Engineer: The target is ribosomal RNA small subunit methyltransferase G from Eubacteriales.

Target sequence: MPSEEIARLAEMAERKLGLFLSEEQIARFSVYADMLLEWNTRVNLTRITAPEDMVVKHFLDSLVLAGYELGGTFCDVGTGAGFPGIPLKIAIPDLKMTLVDSAAKKVVFLRAVCAKLSLKGAECLQMRVEDLGHLGGARAGFDSAAARGVAVLPVVLEYVLPLLKRGGLFFALKGTRAAEEIAMSGRALGLLGGEIEEVRDFGLGPQAEHRALILVRKVKETPAGYPRRAGIPGKKPLL

Starting minibinder: MKFDFEFANEMMKRLVKVYKKRRKRSGNEEELLEYFRRILRTVFRRASDEEFEEFFEEFKELIKED

The predicted pose of the binder on its target:
């Protein structure tokens, strides 16, 4: 990762997000970026490999969430290569981070990153998120959660709402189809105990590029039958 | 302080198109409109109640257009 692009991350984080990154945090982002590029030759982690695009579309996009009160415990659902979870953990060292993905190769990568960066209080779980939603200690156990690029909103609501404490907050990072996904979600929200609290543009990249952040509050308990058996939410969304 | 509603208006325009598609399949248009009103309130959360009502009246006019 070129040093000027990591310096650009620090500059943009401060200017766009009001987020000050220490020299140690900046160094951790540099190592993480190098590991992403290295491992991506063997594991399909990301299509975005240009340094400038990685800074904006992966790191800065993820760091938008640092402007919110995340509480003490955070679950990154279907984390993939660690977005948004790893950037958030670097920026907020005291946040207890749980990174969940079902893909073995991605979990191996995530564990390597956490070890290399000495991320204390980060946990990497290889599981189907539907199973995690029924596991004691995890069900209704998180203050906040996020998902990026996992599934359409009604499906990801079934993955995430069971994991949240009542009053917890889900951050859904969406692209240009956010309006369509919101419109599909009324039944899922009602059944799962969530309400959309905010929809905002966080467009940090090129002027023509917009991303939508959807905040969903868990306002009542999720019935015990959700999440349904692994695979069913994706195959038969709550529409 | 003035708030920029550019994003919210873009979302509203997309929601108009989505509403028109959904009402063709909806058995209860009153319920559908109320759901979209709630979505729009969150999209325009920084608007005053008076400003929001103006935006929602615009939404209702736009869904009448072909």
């Amino acid at each position: 990762m070129p040093s000027e692009e990591i310096a650009r991350l620090a500059e943009m984080a401060e200017r766009k997000l009001g987020l000050f990154l220490s020299e140690e945090q900046i160094a951790r982002f540099s190592v993480y970026a190098d590991m992403l590029l290295e491992w991506n030759t063997r594991v399909n982690l990301t299509r975005i490999t240009a340094p400038e695009d990685m800074v904006v579309k992966h790191f800065l996009d993820s760091l938008v969430l640092a402007g919110y009160e995340l509480g003490g415990t955070f679950c990154d659902v279907g984390t993939g290569a660690g977005f948004p979870g790893i950037p958030l953990k670097i920026a907020i060292p005291d946040l207890k981070m749980t990174l969940v993905d079902s893909a073995a190769k991605k979990v191996v990568f995530l564990r390597a990153v956490c070890a290399k960066l000495s991320l204390k209080g980060a946990e990497c779980l290889q599981m189907r998120v539907e199973d995690l939603g029924h596991l004691g200690g995890a069900r209704a156990g998180f203050d906040s959660a996020a998902a990026r690029g996992v599934a359409v909103l009604p499906v990801v609501l079934e993955y995430v709402l069971p994991l949240l404490k009542r009053g917890g907050l889900f951050f859904a990072l969406k692209g240009t189809r956010a309006a369509e996904e919101i419109a599909m979600s009324g039944r899922a929200l009602g059944l799962l105990g969530g309400e959309i609290e905010e929809v905002r543009d966080f467009g940090l990249g090129p002027q023509a590029e917009h991303r939508a952040l959807i905040l969903v509050r868990k306002v009542k308990e999720t019935p015990a039958g959700y999440p349904r058996r692994a695979g069913i939410p994706g195959k038969k969304p709550l529409l | 302080m003035k708030f920029d509603f550019e994003f919210a208006n873009e979302m509203m325009k997309r929601l108009v198109k989505v509403y028109k598609k959904r009402r063709k399949r909806s058995g209860n248009e009153e319920e559908l409109l109320e759901y979209f009103r709630r979505i729009l309130r969150t999209v325009f959360r920084r608007a005053s109640d008076e400003e929001f009502e103006e935006f929602f009246e615009e939404f209702k006019e736009l869904i009448k257009e072909d």

Analyst: Every structure and outcome here is a computed prediction, and no binding has been measured.

Engineer: The binder's L15, on its first helix, rests against the target's A179. Is L15I harmful or helpful to the complex?

Analyst: Very harmful, by prediction. The model finds no reliable placement for the variant. Isoleucine is as hydrophobic as leucine but branches next to the backbone, which may suit both the helix and the fit against A179 less well.

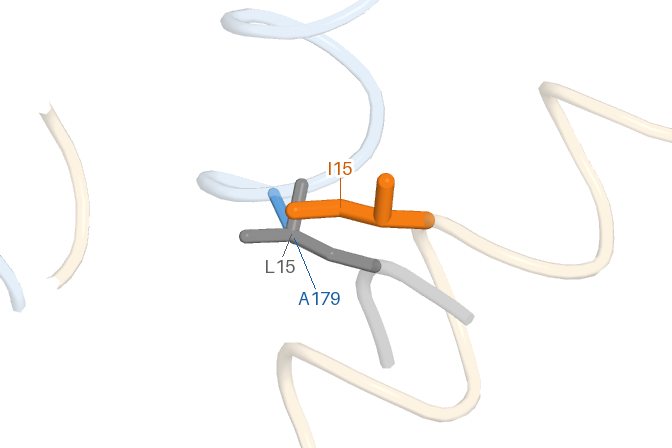
L15I beside the target's A179, with the old side chain gray, the new one orange and target residues blue. In every panel, a dashed line is a polar contact in that particular model; a bond that most other predictions lack is treated as absent in the text.

Engineer: On the same helix, F7 lies against the target's V199, R200 and D201. Is the F7E variant a stronger or weaker binder than the working design?

Analyst: Much weaker in the prediction, with no trustworthy pose. Losing the ring and bringing a negative charge near D201 may cost more than this design's other contacts can make up.

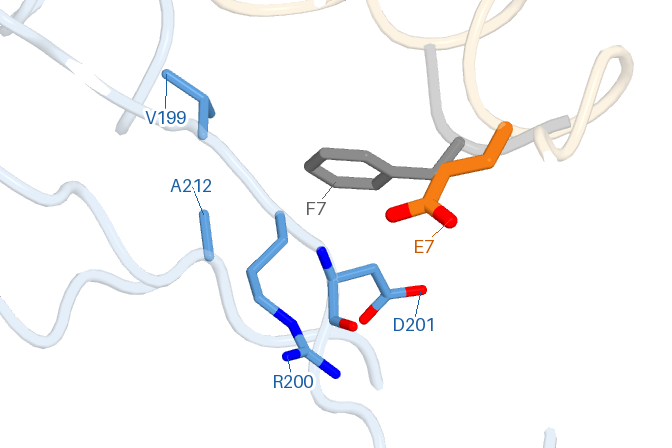
F7E laid onto the earlier design's pose, with the target's V199, R200, D201 and A212.

Engineer: F55, on the binder's third helix, has no lasting contact with the target. If we swap in F55K, does the binder hold on any differently?

Analyst: Yes, it is predicted to hold on better, and this becomes the working design. K55 makes no lasting contact either, but the binder's R22, Y35 and I39 gain packing against the target's A183, L189 and I196, respectively. The effect seems indirect, perhaps through how the helices settle together.

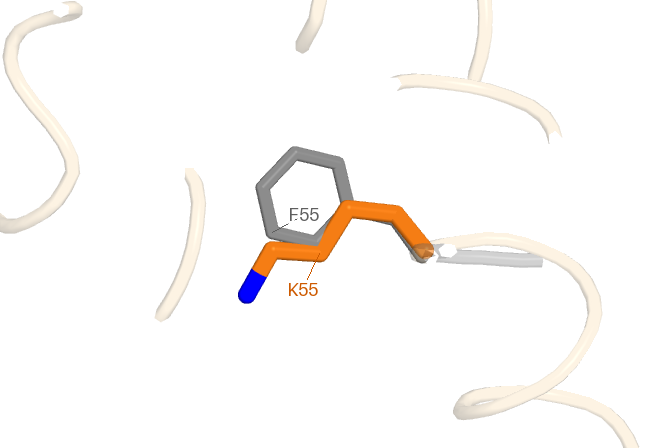
F55K, with no target residue close enough to draw.

Engineer: The binder's Y35, on the second helix, hydrogen-bonds to the backbone of the target's I182 and sits against A183, G186 and L189. Is binding impaired by Y35F?

Analyst: Yes, predicted binding is impaired. The ring still meets A183 and G186, but the hydrogen bond and the L189 contact go, as does the packing that R22 and I39 just gained. The hydroxyl probably fixes the ring in place on the target helix.

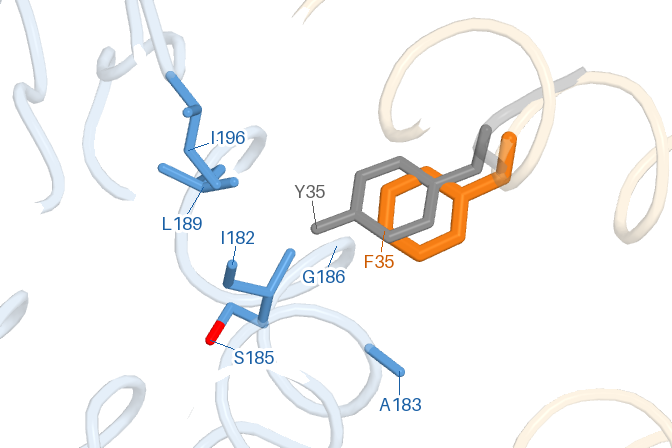
Y35F with the target's I182, A183, S185, G186, L189 and I196.

Engineer: Its neighbor F36 touches the target's A183. True or false: F36Y would boost affinity.

Analyst: False; predicted affinity stays level. Y36 keeps the same contact, and its hydroxyl apparently finds nothing useful to do.

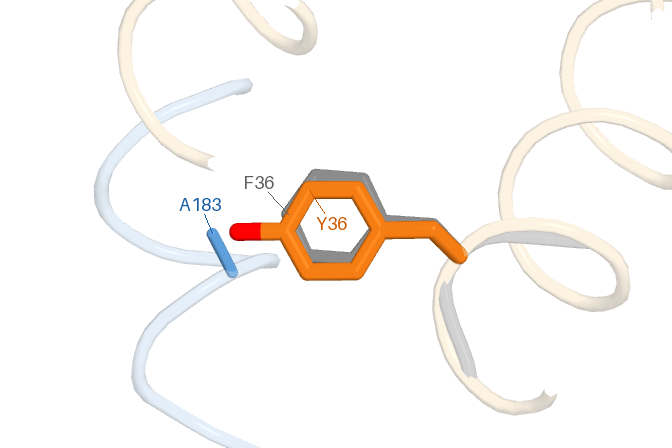
F36Y beside the target's A183.

Engineer: The binder's R22 leans on the target's A183 and hydrogen-bonds to its backbone. How would R22Q change engagement?

Analyst: Modelled engagement is about unchanged. Glutamine keeps both interactions, though the binder's I39 loses touch with the target's I196. This suggests that a long hydrogen-bond donor is enough here, even without a charge.

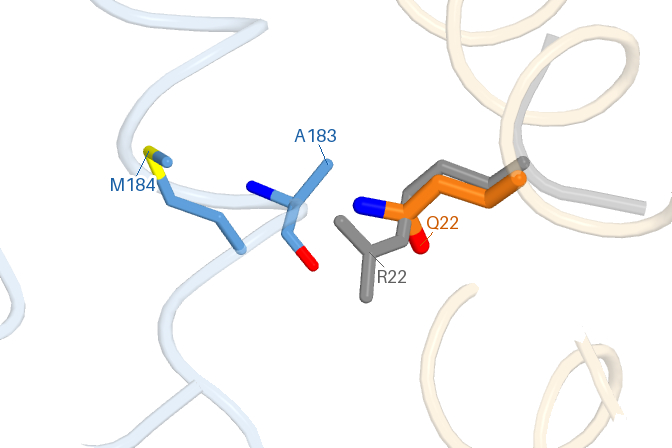
R22Q with the target's A183 and M184.

Engineer: The binder's R14 hydrogen-bonds to the backbone of the target's T176 and contacts A179. Is R14M harmful or helpful?

Analyst: Neither; it is predicted to be roughly neutral. Methionine only grazes those residues and the hydrogen bond is gone, so that bond appears dispensable.

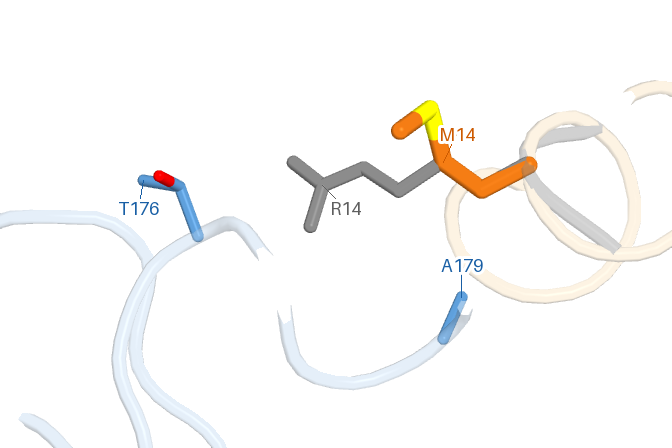
R14M with the target's T176 and A179.

Engineer: The working design still has R22 bonded to and resting on the target's A183. Is the R22N variant a stronger or weaker binder?

Analyst: Weaker, in the model. Asparagine just brushes A183 and makes no hydrogen bond. It carries the same amide as glutamine but is one carbon shorter, so reach is the likely difference.

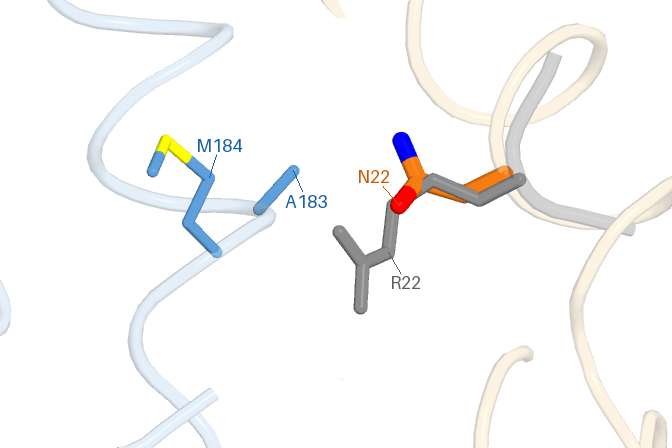
R22N with the target's A183 and M184.

Engineer: D4, in a loop near the binder's N-terminus, has no persistent target contact. Does the binder hold on any differently with D4N?

Analyst: Yes, the predicted hold improves, and D4N joins F55K in the working design. N4 has no persistent contact either. The only new feature is the binder's R46 lying near the target's R200, a pairing of like charges, so the contacts don't explain the gain.

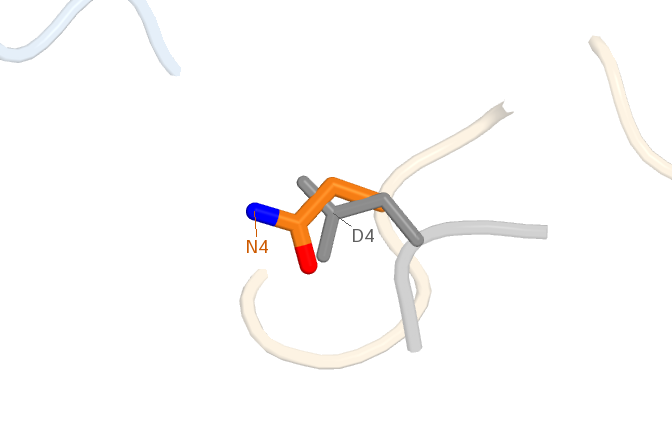
D4N, with no target residue near enough to show.

Engineer: The binder's T42, on the second helix, sits against the target's strand at I196, E197 and E198, with a backbone-to-backbone hydrogen bond to V199. Is binding impaired by T42A?

Analyst: Not at all; predicted binding is greatly enhanced, and the edit is carried forward. A42 gives up the E197 contact but keeps the rest. Where backbones come this close, a small methyl group probably fits more easily than a branched, polar side chain. Alanine also favors helices more than threonine does.

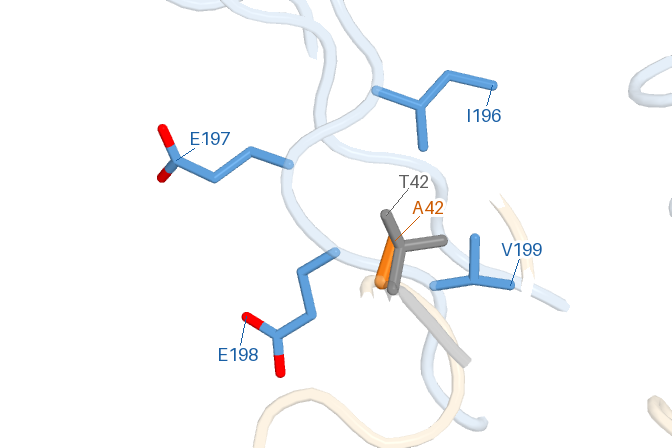
T42A with the target's I196, E197, E198 and V199.

Engineer: N28, in a binder loop, doesn't consistently touch the target. True or false: N28D would raise affinity.

Analyst: False; computed affinity is about the same. D28 also stays clear of the target, and the binder's R22 loses a contact with the target's M184 at no evident cost.

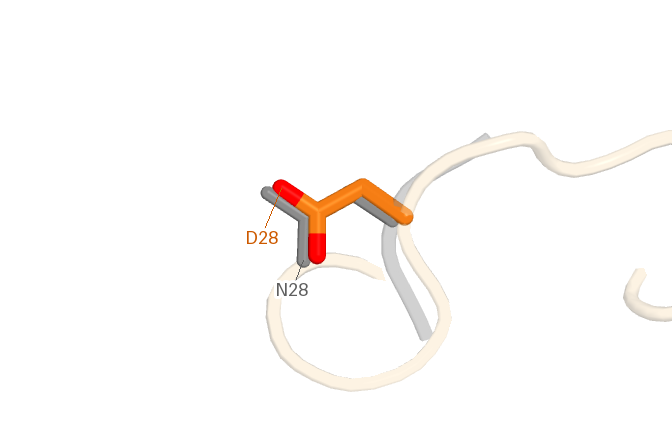
N28D, with no target residue within drawing range.

Engineer: The binder's F7 now covers the target's V199, R200, D201 and A212. How would F7S change engagement?

Analyst: It sharply weakens predicted engagement, leaving no dependable pose. Serine is probably too small to replace the ring's broad packing.

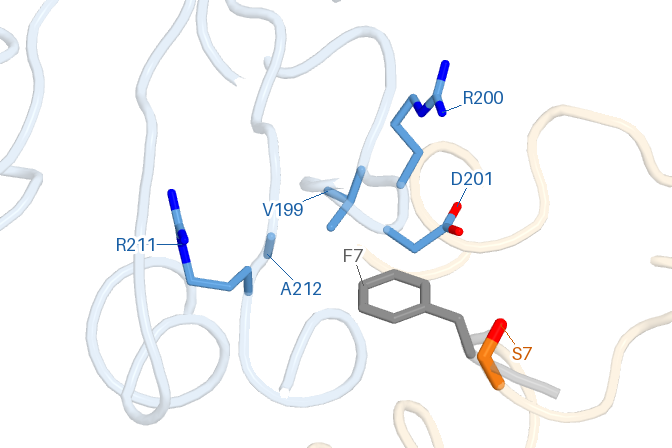
F7S laid onto the earlier design's pose, with the target's V199, R200, D201, R211 and A212.

Engineer: Take that same ring, on the same target residues, and make F7E again, now alongside F55K, D4N and T42A. Harmful or helpful?

Analyst: Neither; this time the prediction is roughly neutral, so F7 stays. E7 lies against the target's D201 and F202. The binder's M1 now meets the target's V64 and F202, while its K2 makes a backbone hydrogen bond to the target's R200. These additions may compensate for the ring, with glutamate's longer chain keeping some packing that serine can't. An edit's effect can depend on the rest of the sequence.

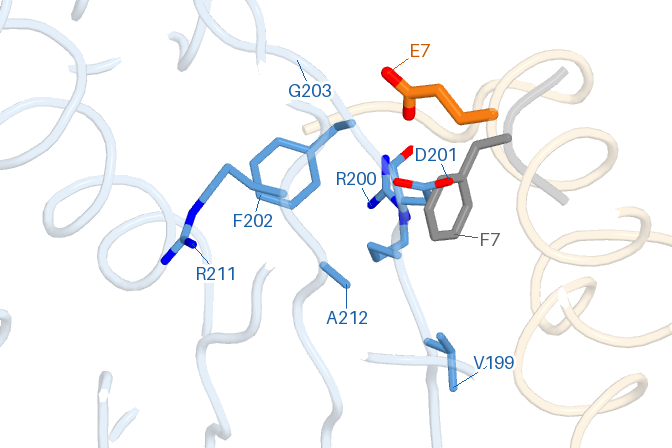
F7E with the target's V199, R200, D201, F202, G203, R211 and A212.

Engineer: The binder's F36 still rests on the target's A183. Is the F36W variant a stronger or weaker binder?

Analyst: Neither; it is predicted to be on par. W36 keeps the A183 contact. The binder's N4 gains packing and a hydrogen bond with the target's D201, while R22 loses its bond to A183 and its contact with M184. Position 36 seems to have room for any of the three rings.

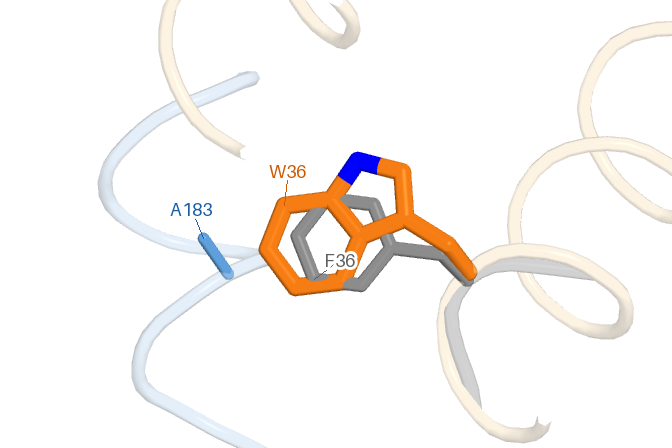
F36W beside the target's A183.

Engineer: The binder's A42 nestles against the target's I196 and E198, its backbone bonded to V199. With A42D, does the binder hold on any differently?

Analyst: Yes, it is predicted to lose hold badly, and the model can't place it with confidence. Aspartate would crowd a tight spot and put a negative charge beside the target's E197 and E198, which likely repel it.

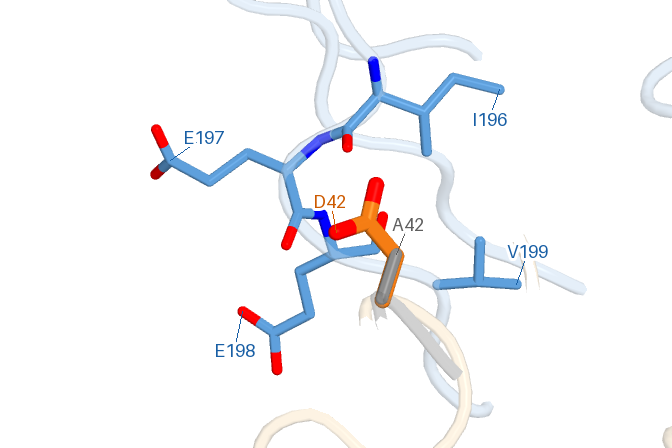
A42D laid onto the earlier design's pose, with the target's I196, E197, E198 and V199.

Engineer: The binder's I39, on the second helix, contacts the target's I182. Is binding impaired by I39F?

Analyst: Yes, severely, in the prediction. F39 touches both I182 and A183, the binder's N4 gains packing and a hydrogen bond with the target's D201, and its M11 reaches the target's A178. But Y35 loses its hydrogen bond to I182, and R22 no longer lies against A183 or M184. The bulky ring probably displaces its neighbors, and the added contacts don't make up for that.

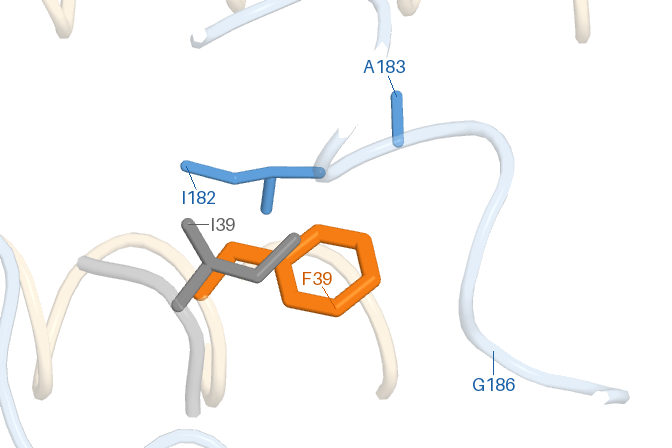
I39F with the target's I182, A183 and G186.

Engineer: Which design is best overall?

Analyst: The one carrying F55K, D4N and T42A. It is predicted to bind far better than the start, with a confidently modelled interface.

Final sequence: MKFNFEFANEMMKRLVKVYKKRRKRSGNEEELLEYFRRILRAVFRRASDEEFEEKFEEFKELIKED

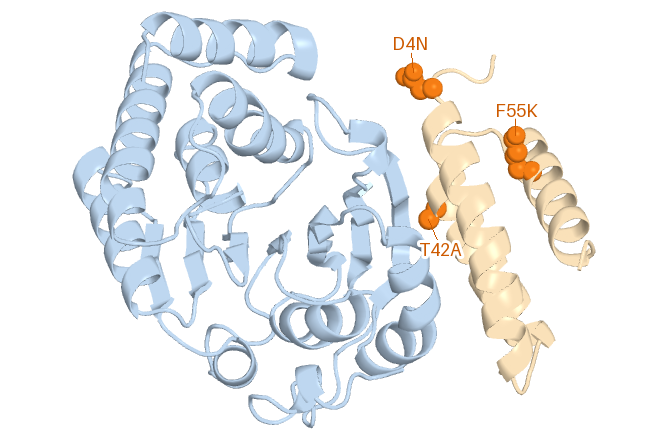
The whole final complex, with the target pale blue, the binder pale orange and the side chains that differ from the start as orange spheres.

Engineer: What does this target want from a binder?

Analyst: The predictions favor closely fitted packing on the target's helix from A179 to L189 and the strand beside it, supported by hydrogen bonds to the target's backbone.

Against the helix, they favor leucine at binder position 15, isoleucine at 39, tyrosine with its hydroxyl at 35, and a long donor such as arginine or glutamine at 22. Against the strand, they favor small, uncharged alanine at 42. Phenylalanine is the dependable choice at 7, where glutamate is tolerated only in the improved background. Position 36 accepts different aromatic rings, and 14 can do without its arginine. Away from the contact surface, K55 and N4 help for reasons that remain uncertain.

The predictions argue against isoleucine at 15, a bulky ring at 39, short polar side chains at 7 or 22, and a negative charge at 42, beside the target's glutamates.